The target is a glycosyltransferase 2-like domain-containing protein from a Spirochaetota bacterium: MKPHGDTTVTVEGIVVRSKPRYSSNPEGIKNNWEQILKGASGLDRWILWADTDESFALTPEALEKVESFAASLKEHRCIALIFTVSNPIMPFYISKIKAVIGIPFFSSESGEEIKDFITQISTKN

The starting binder is a nanobody: QVQLVESGGGLVQAEGSLRLSCLVSGDISDLFILGWYRQAPGKQREFVARILSTGSTKYADSVRGRFTISKDNSKKTLYLQMGSLQPEDTAVYYCRLLSAFGYWGQGTQVTVSS

Computed backbone of the complex, before any changes:
């Protein structure tokens, strides 16, 4: 199996938090997606938090896979996508994802702003 | 494209009041957070207040009880009512909009003289 970027996925309430680290290739993105869907499998509605840091990067092919998976989030009962803005390339990724996404999409460099958005989404019925 | 334009800054005496406005233009989603930040000379930009699309508010401890954040959805305008102003409130005040992207206004100067 080829090396992948390091990822962890945790679930707290309806928030599926993915922490991708380092450079991710298409195989790494596929693996991360499978972990995300496994974490969400018991949830009727859920929030995806892509909690990146400064080490995070995508190859062009990996970004194409992220766009494809993001476009499918609504059909997997995801109700919002949150990105941590962690480095200067993030606005470029965000613009690509925003073009295809059909659910609320939020980004911030601040953990407090992200918590505020999670609270806002979690209290909507 | 989204634009944020602040106004209402200026020079005011200590214990005075000032009202800042931020006009929001362009396309935004129905879910967003609006807020005010400030930056004093030689310091990092700091949080002042924010309001959720639901109307829920949060304030920095240093301004609680003196400042009031509000919004008028029909005018697409965010407000900061500042009362009991002190010299340490002197800063450039920035409007911030959070949605898929984060946006900043250009800032408006507030100067509080003793």
């Amino acid at each position: 199996m080829k090396p992948h970027g390091d990822t962890t996925v945790t679930v707290e309430g309806i928030v599926v938090r993915s922490k991708p680290r380092y450079s991710s290739n298409p195989e790494g993105i596929k693996n991360n997606w499978e972990q995300i869907l496994k974490g969400a499998s018991g949830l009727d509605r859920w929030i995806l938090w892509a909690d990146t840091d400064e080490s995070f990067a995508l190859t062009p092919e990996a970004l194409e896979k992220v766009e494809s998976f993001a476009a499918s989030l609504k059909e997997h009962r995801c109700i919002a996508l949150i990105f941590t803005v962690s480095n200067p390339i993030m606005p470029f990724y965000i613009s690509k994802i925003k073009a295809v996404i059909g659910i609320p999409f939020f980004s911030s460099e601040s953990g407090e702003e992200i918590k505020d958005f999670i609270t806002q989404i979690s209290t909507k019925n | 494209q989204v634009q944020l334009v602040e106004s209402g800054g200026g020079l005011v005496q200590a214990e005075g009041s000032l009202r800042l406005s931020c006009l929001v233009s362009g396309d935004i989603s129905d879910l967003f957070i609006l807020g005010w930040y400030r930056q004093a000379p030689g310091k990092q930009r700091e949080f002042v207040a924010r309001i959720l699309s639901t109307g829920s508010t949060k304030y920095a401890d240093s301004v609680r009880g003196r400042f009031t954040i509000s919004k008028d959805n029909s005018k697409k305008t965010l407000y900061l009512q500042m009362g009991s102003l002190q010299p340490e409130d002197t800063a450039v005040y920035y409007c911030r909009l959070l949605s898929a992207f984060g946006y900043w206004g250009q800032g408006t100067q507030v100067t509080v003289s003793s």

The site combines the target's strand from Phe105 to Ser108 with helical residues, including Ile94 and Lys98, acidic Glu112, Glu113 and Asp116, and Phe117, Gln120, Ile121 and Lys124. Numbering is sequential along each chain, not by an antibody scheme, and residues not marked as the target's are the binder's. All structures and outcomes come from comparing computed models, not from measurement.

## Mutant 1

Arg50 forms a salt bridge with target Asp116, Arg96 pairs with target Glu109 and Glu113, and Gly102 grazes target Ser107. What is the expected outcome of R50K+R96P+G102I?

Prediction: Probably greatly diminished binding. No reliable pose emerges. Losing a positive charge beside the acidic helix may contribute, but no replacement can be singled out.

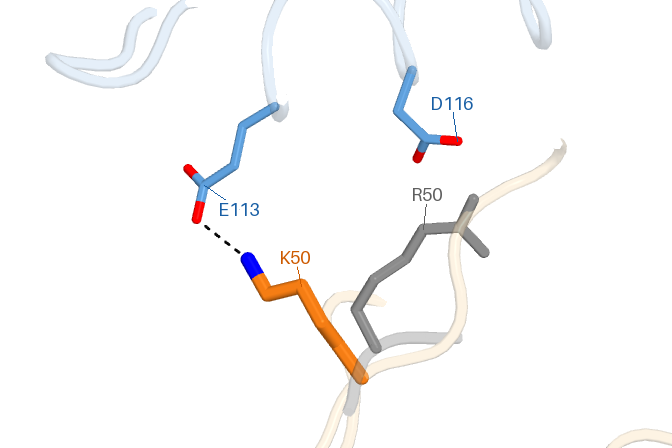
R50K near target Glu113 and Asp116, with the old side chain gray, the new one orange and target residues blue. Each close-up shows one of several predicted models, with close polar atoms joined by dashes; only those that persist from model to model count as bonds in the text.

## Mutant 2

Phe32 brushes target Gln120, while Arg50 pairs with target Asp116. Does F32N+R50Q compromise binding relative to the start?

Prediction: Yes, severely. The nanobody cannot be placed with confidence, perhaps because an aromatic ring and a salt-bridging charge disappear together.

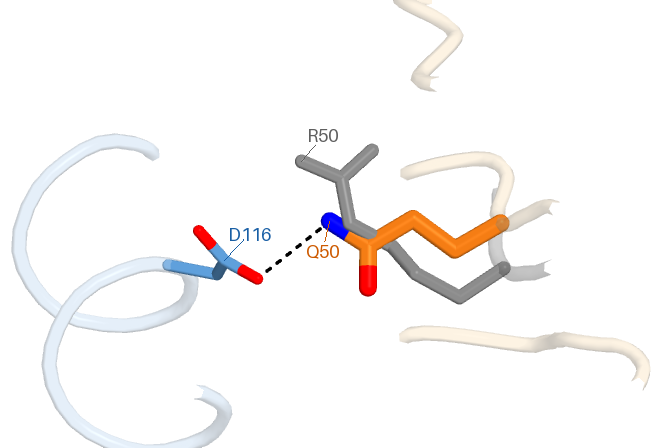
R50Q beside target Asp116.

## Mutant 3

In CDR1, Leu31 rests against target Pro104 and Lys124, and Phe32 grazes target Gln120. Assume L31I+F32Y is introduced. Does binding drop?

Prediction: No, it is predicted to rise. Ile31 nestles among target Phe106, Gln120, Ile121 and Lys124, and Tyr32's backbone hydrogen-bonds to target Gln120. Asp30 gains a salt bridge to target Lys124, though Arg96 loses target Glu109. A better-seated CDR1 plausibly explains the gain, and this becomes the working design.

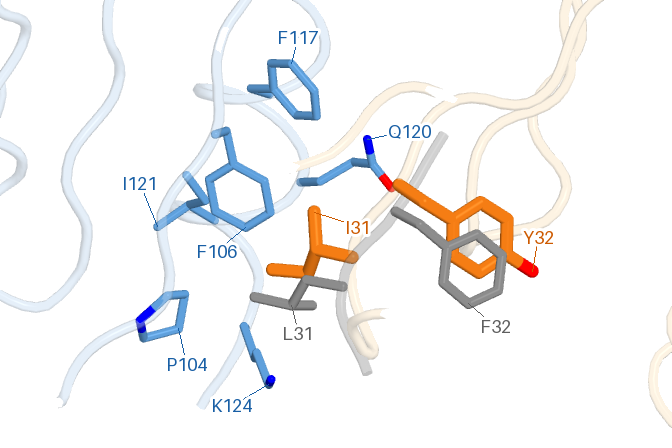
L31I+F32Y among target Phe106, Gln120, Ile121 and Lys124.

## Mutant 4

Thr54 in CDR2 skims target Gln120, and Phe101 in CDR3 lies against target Ile94, Ser95 and Lys98. What happens to binding with T54D+F101Y?

Prediction: It likely goes down. Asp54 finds no lasting partner, Tyr101 loses target Ser95, and Ser99's backbone bond to target Ser107 disappears. The added hydroxyl may shift CDR3, or the added acid may suit this acidic site poorly.

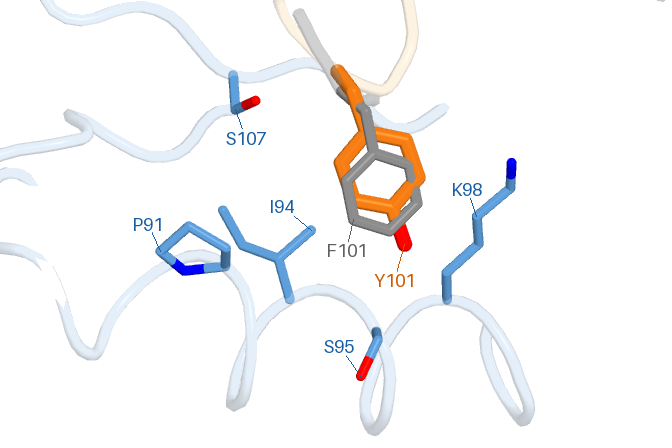
F101Y near target Ile94, Ser95 and Lys98.

## Mutant 5

Ser53 hydrogen-bonds to target Gln120, Leu98 contacts target Ser108, Glu113 and Phe117, and Ser99 pairs backbones with target Ser107. Would we regret ordering S53H+L98I+S99K?

Prediction: Probably; modelled binding gets far worse. There is no convincing pose to inspect, but larger or differently branched side chains may crowd these close contacts.

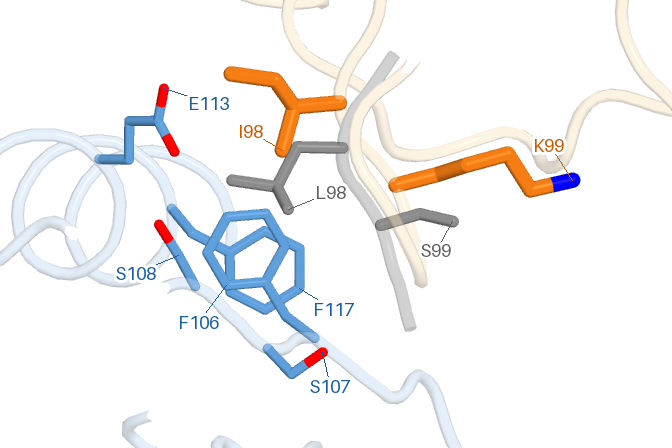
L98I+S99K near target Ser107, Ser108, Glu113 and Phe117.

## Mutant 6

Ser29 brushes target Phe106, Gly55 has no stable partner, and Ser99 bonds to the backbone of target Ser107. Does S29P+G55D+S99I compromise recognition?

Prediction: Yes, recognition is expected to suffer. Pro29 and Asp55 make no lasting contact, Ile99 only skims the target's strand and Phe117, and Leu98 loses target Ser108. The missing backbone bond at 99 may contribute.

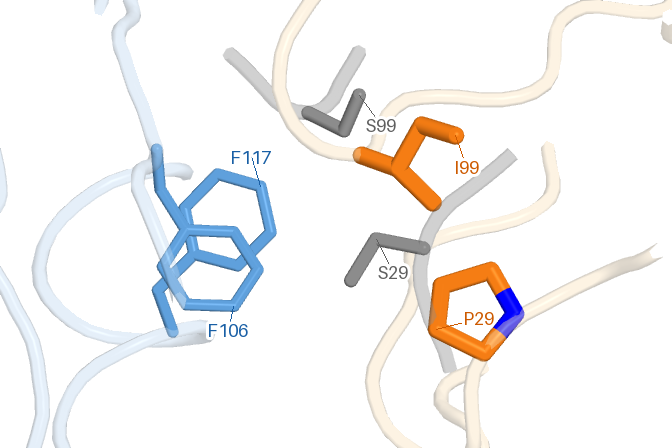
S29P+S99I near target Phe106 and Phe117.

## Mutant 7

Ala100 sits against target Lys98 and Phe105 and, like Ser99, bonds through its backbone to target Ser107. What should we expect from S99I+A100S?

Prediction: Probably diminished binding. Ser100 hydrogen-bonds to target Lys98, Phe105 and Ser107, but Ile99 lacks the backbone bond, and Leu98 and Phe101 lose some packing. The new bonds apparently do not repay those losses.

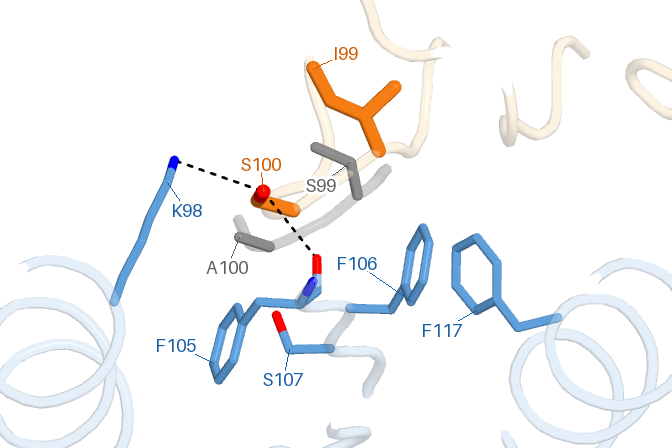
S99I+A100S beside target Lys98, Phe105 and Ser107.

## Mutant 8

Leu52 leans on target Asp116 and Gln120, and Phe101 on target Ile94, Ser95 and Lys98. Does L52K+F101H compromise binding relative to the working design?

Prediction: Yes, by a wide margin. No dependable pose is found. Both replacements make a hydrophobic contact residue more polar, which probably makes burial less favorable.

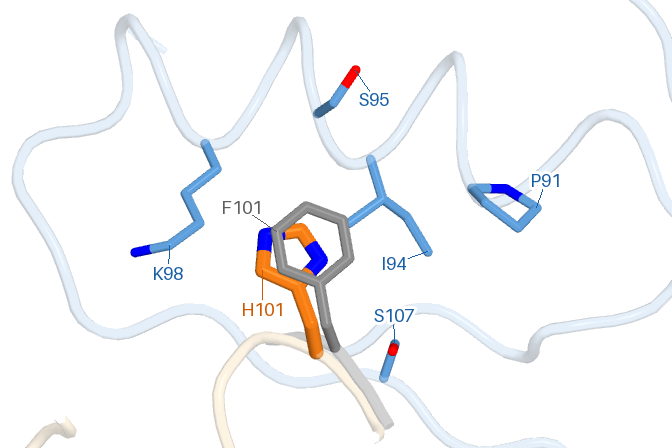
F101H laid onto the earlier design's pose, near target Ile94, Ser95 and Lys98.

## Mutant 9

Ala100 fits against target Lys98 and Phe105, while Phe101 covers target Ile94, Ser95 and Lys98. Suppose we introduce A100W+F101V. Does binding drop?

Prediction: Yes, it is predicted to drop sharply. The binding geometry becomes uncertain. Tryptophan may be too large beside the strand, and valine too short to reach the helix.

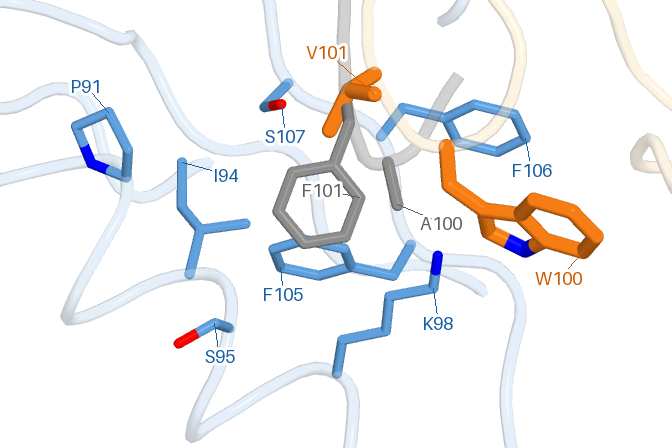
A100W+F101V near target Ile94, Lys98 and Phe105.

## Mutant 10

Tyr32's backbone bonds to target Gln120, and Leu52 contacts target Asp116 and Gln120. What happens to binding with Y32F+L52F?

Prediction: It likely goes down. Phe52 keeps the same partners, but Phe32 trades the bond for packing against target Pro104 and Phe117. Asp30's salt bridge and part of Ile31's packing vanish, suggesting that CDR1 has slipped.

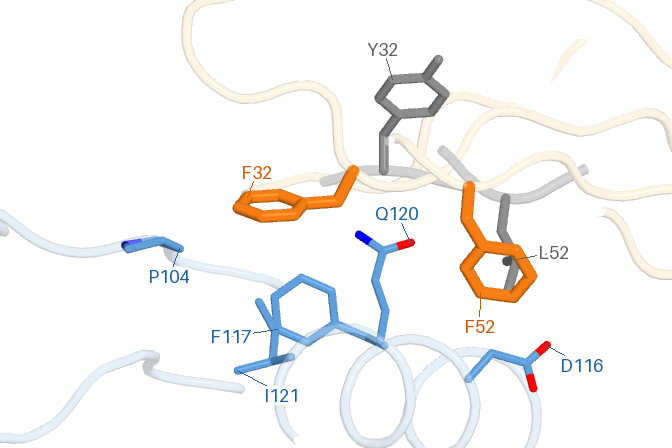
Y32F+L52F near target Pro104, Asp116, Phe117 and Gln120.

## Mutant 11

Asp30 pairs with target Lys124, and Phe101 rests on target Ile94, Ser95 and Lys98. Is D30N+F101L an order we would regret?

Prediction: Probably; computed binding gets worse. Asn30 merely brushes target Lys124, and Leu101 makes only glancing contacts. Both the lost charge and the lost ring could matter.

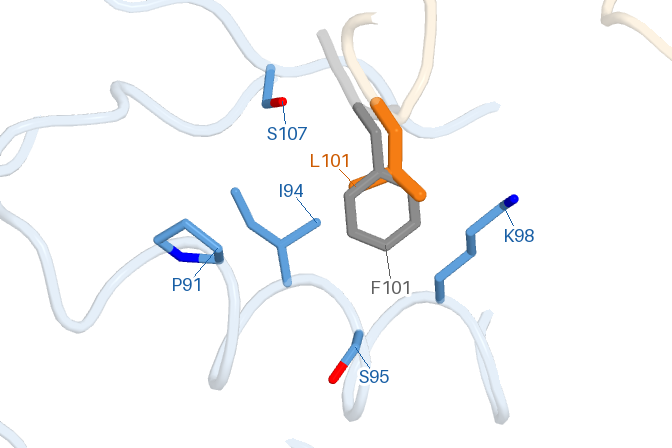
F101L near target Ile94, Lys98 and Ser107.

## Mutant 12

Gly55 has no steady partner, Ser99 and Ala100 bond to target Ser107, and Ala100 also touches target Lys98 and Phe105. Does G55D+S99I+A100S compromise recognition?

Prediction: Yes, modelled recognition weakens. Asp55 stays unengaged, and Ser100 holds the target's strand. As in mutant 7, the backbone bond at 99 and some Leu98 and Phe101 packing are lost, suggesting a shared cause.

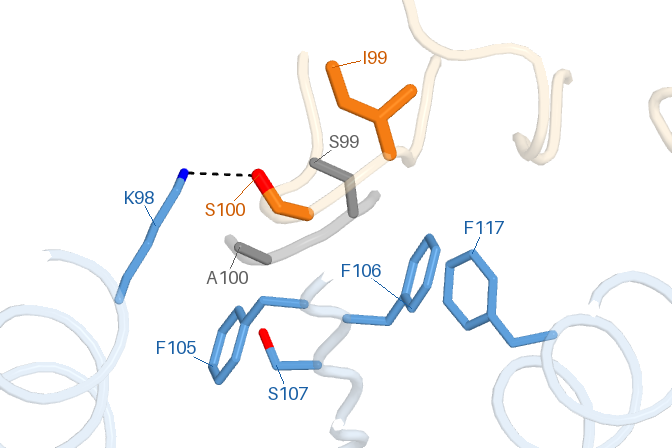
S99I+A100S near target Phe105, Phe106, Ser107 and Phe117.

## Mutant 13

Ser29 grazes target Phe106, and Ala100 contacts target Lys98, Phe105 and Ser107. What is the expected outcome of S29P+A100S?

Prediction: Probably greatly improved binding, and this becomes the working design. Ser100 hydrogen-bonds to target Lys98 and the backbone of target Phe105. Pro29 has no lasting contact but may stiffen CDR1.

Residues 98, 99 and 101 each lose an interaction, so contacts do not explain the size of the gain. Each replacement also appears in earlier losing mutants, which suggests that context matters.

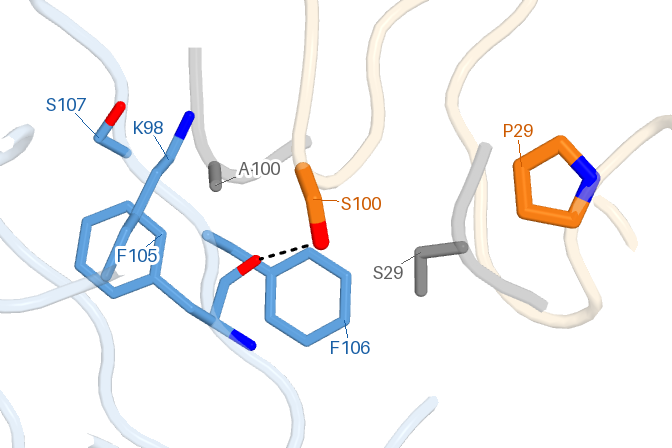
S29P+A100S near target Lys98, Phe105, Phe106 and Ser107.

## Mutant 14

Asp30 pairs with target Lys124, and Ser99 now only skims target Phe106 and Phe117. Does D30M+S99R compromise binding?

Prediction: Yes, heavily. Met30 touches target Lys124 without a salt bridge. Arg99 regains the backbone bond to target Ser107 but brings positive charge near target Lys98. Poorer charge matching is the likely cost.

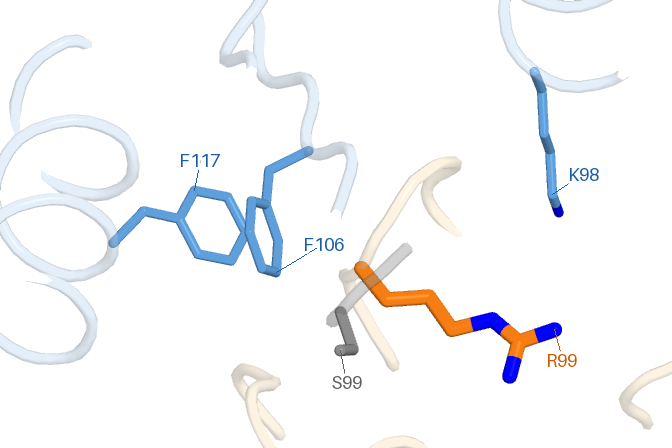
S99R near target Lys98, Phe106 and Phe117.

## Mutant 15

Tyr32's backbone bonds to target Gln120, Ser99 brushes target Phe106 and Phe117, and Gly102 has no stable contact. Assume Y32W+S99I+G102A is introduced. Does binding drop?

Prediction: No, it is predicted to rise, and all three replacements join the working design. Trp32 keeps the backbone bond, Ile99 pairs backbones with target Ser107, and Ala102 stays unengaged. Ser100 rearranges its contacts along the strand, while Tyr37 loses its bond to target Glu113. Restored strand pairing may help, since Ile99 lacks it in the earlier losing mutants, but no replacement is isolated here.

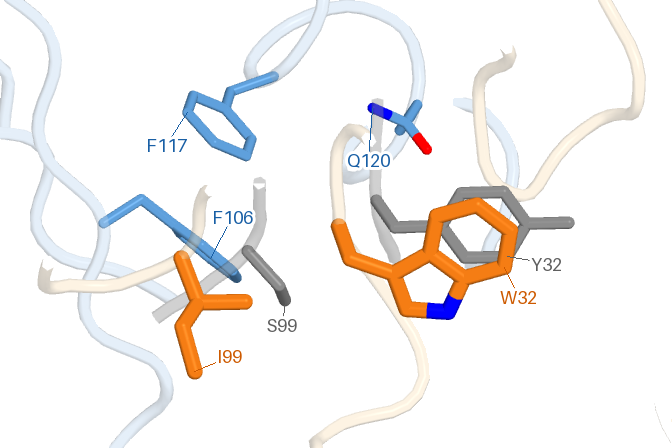
Y32W+S99I near target Phe106, Phe117 and Gln120.

## Mutant 16

Ser53 bonds to target Gln120, Ile99 pairs with target Ser107, and Phe101 contacts target Ile94 and Ser95. What happens to binding with S53G+I99Q+F101Y?

Prediction: It likely falls steeply. No trustworthy pose remains, possibly because CDR2 loses a hydrogen-bonding side chain just as CDR3 is disturbed.

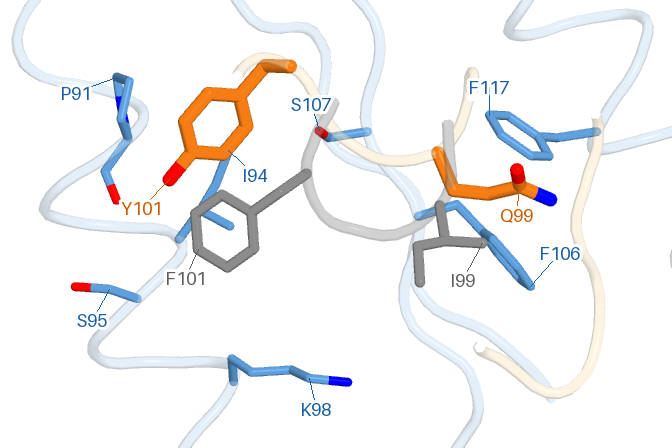
I99Q+F101Y laid onto the earlier design's pose, near target Ile94, Ser95 and Ser107.

## What this target wants

The best design is mutant 15, which carries S29P+L31I+F32W+S99I+A100S+G102A and is predicted to bind far better than the start: QVQLVESGGGLVQAEGSLRLSCLVSGDIPDIWILGWYRQAPGKQREFVARILSTGSTKYADSVRGRFTISKDNSKKTLYLQMGSLQPEDTAVYYCRLLISFAYWGQGTQVTVSS

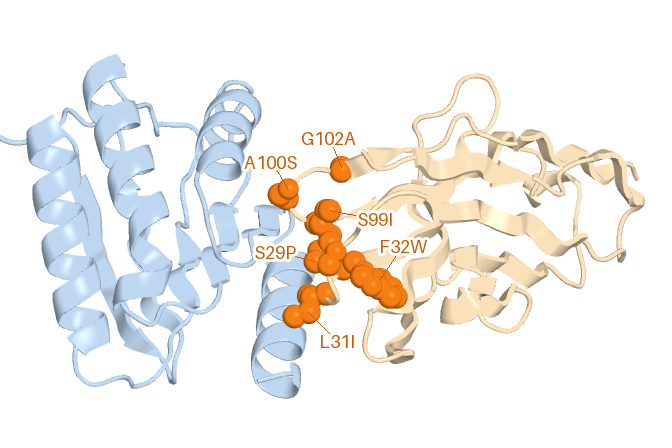
The final complex, with the target pale blue, the binder pale orange and side chains that differ from the start as orange spheres.

In CDR1, the predictions favor an acid at 30 facing target Lys124, isoleucine at 31 among target Phe106, Phe117 and Ile121, and tyrosine or tryptophan at 32 with its backbone bonded to target Gln120. Along the same target helix, they favor keeping Leu52 for packing, Ser53 for hydrogen bonding, and Arg50, Lys58 and Arg96 opposite target Asp116, Glu112 and Glu113, respectively.

In CDR3, they favor hydrophobic Leu98, backbone pairing with target Ser107, a small residue at 100 (serine, when accompanied by Pro29), and phenylalanine at 101.

They disfavor removing the salt-bridging charges, placing a positive charge at 99 or bulk at 100, and replacing Phe101. Every mutant combines replacements, so these preferences for single positions remain inferences.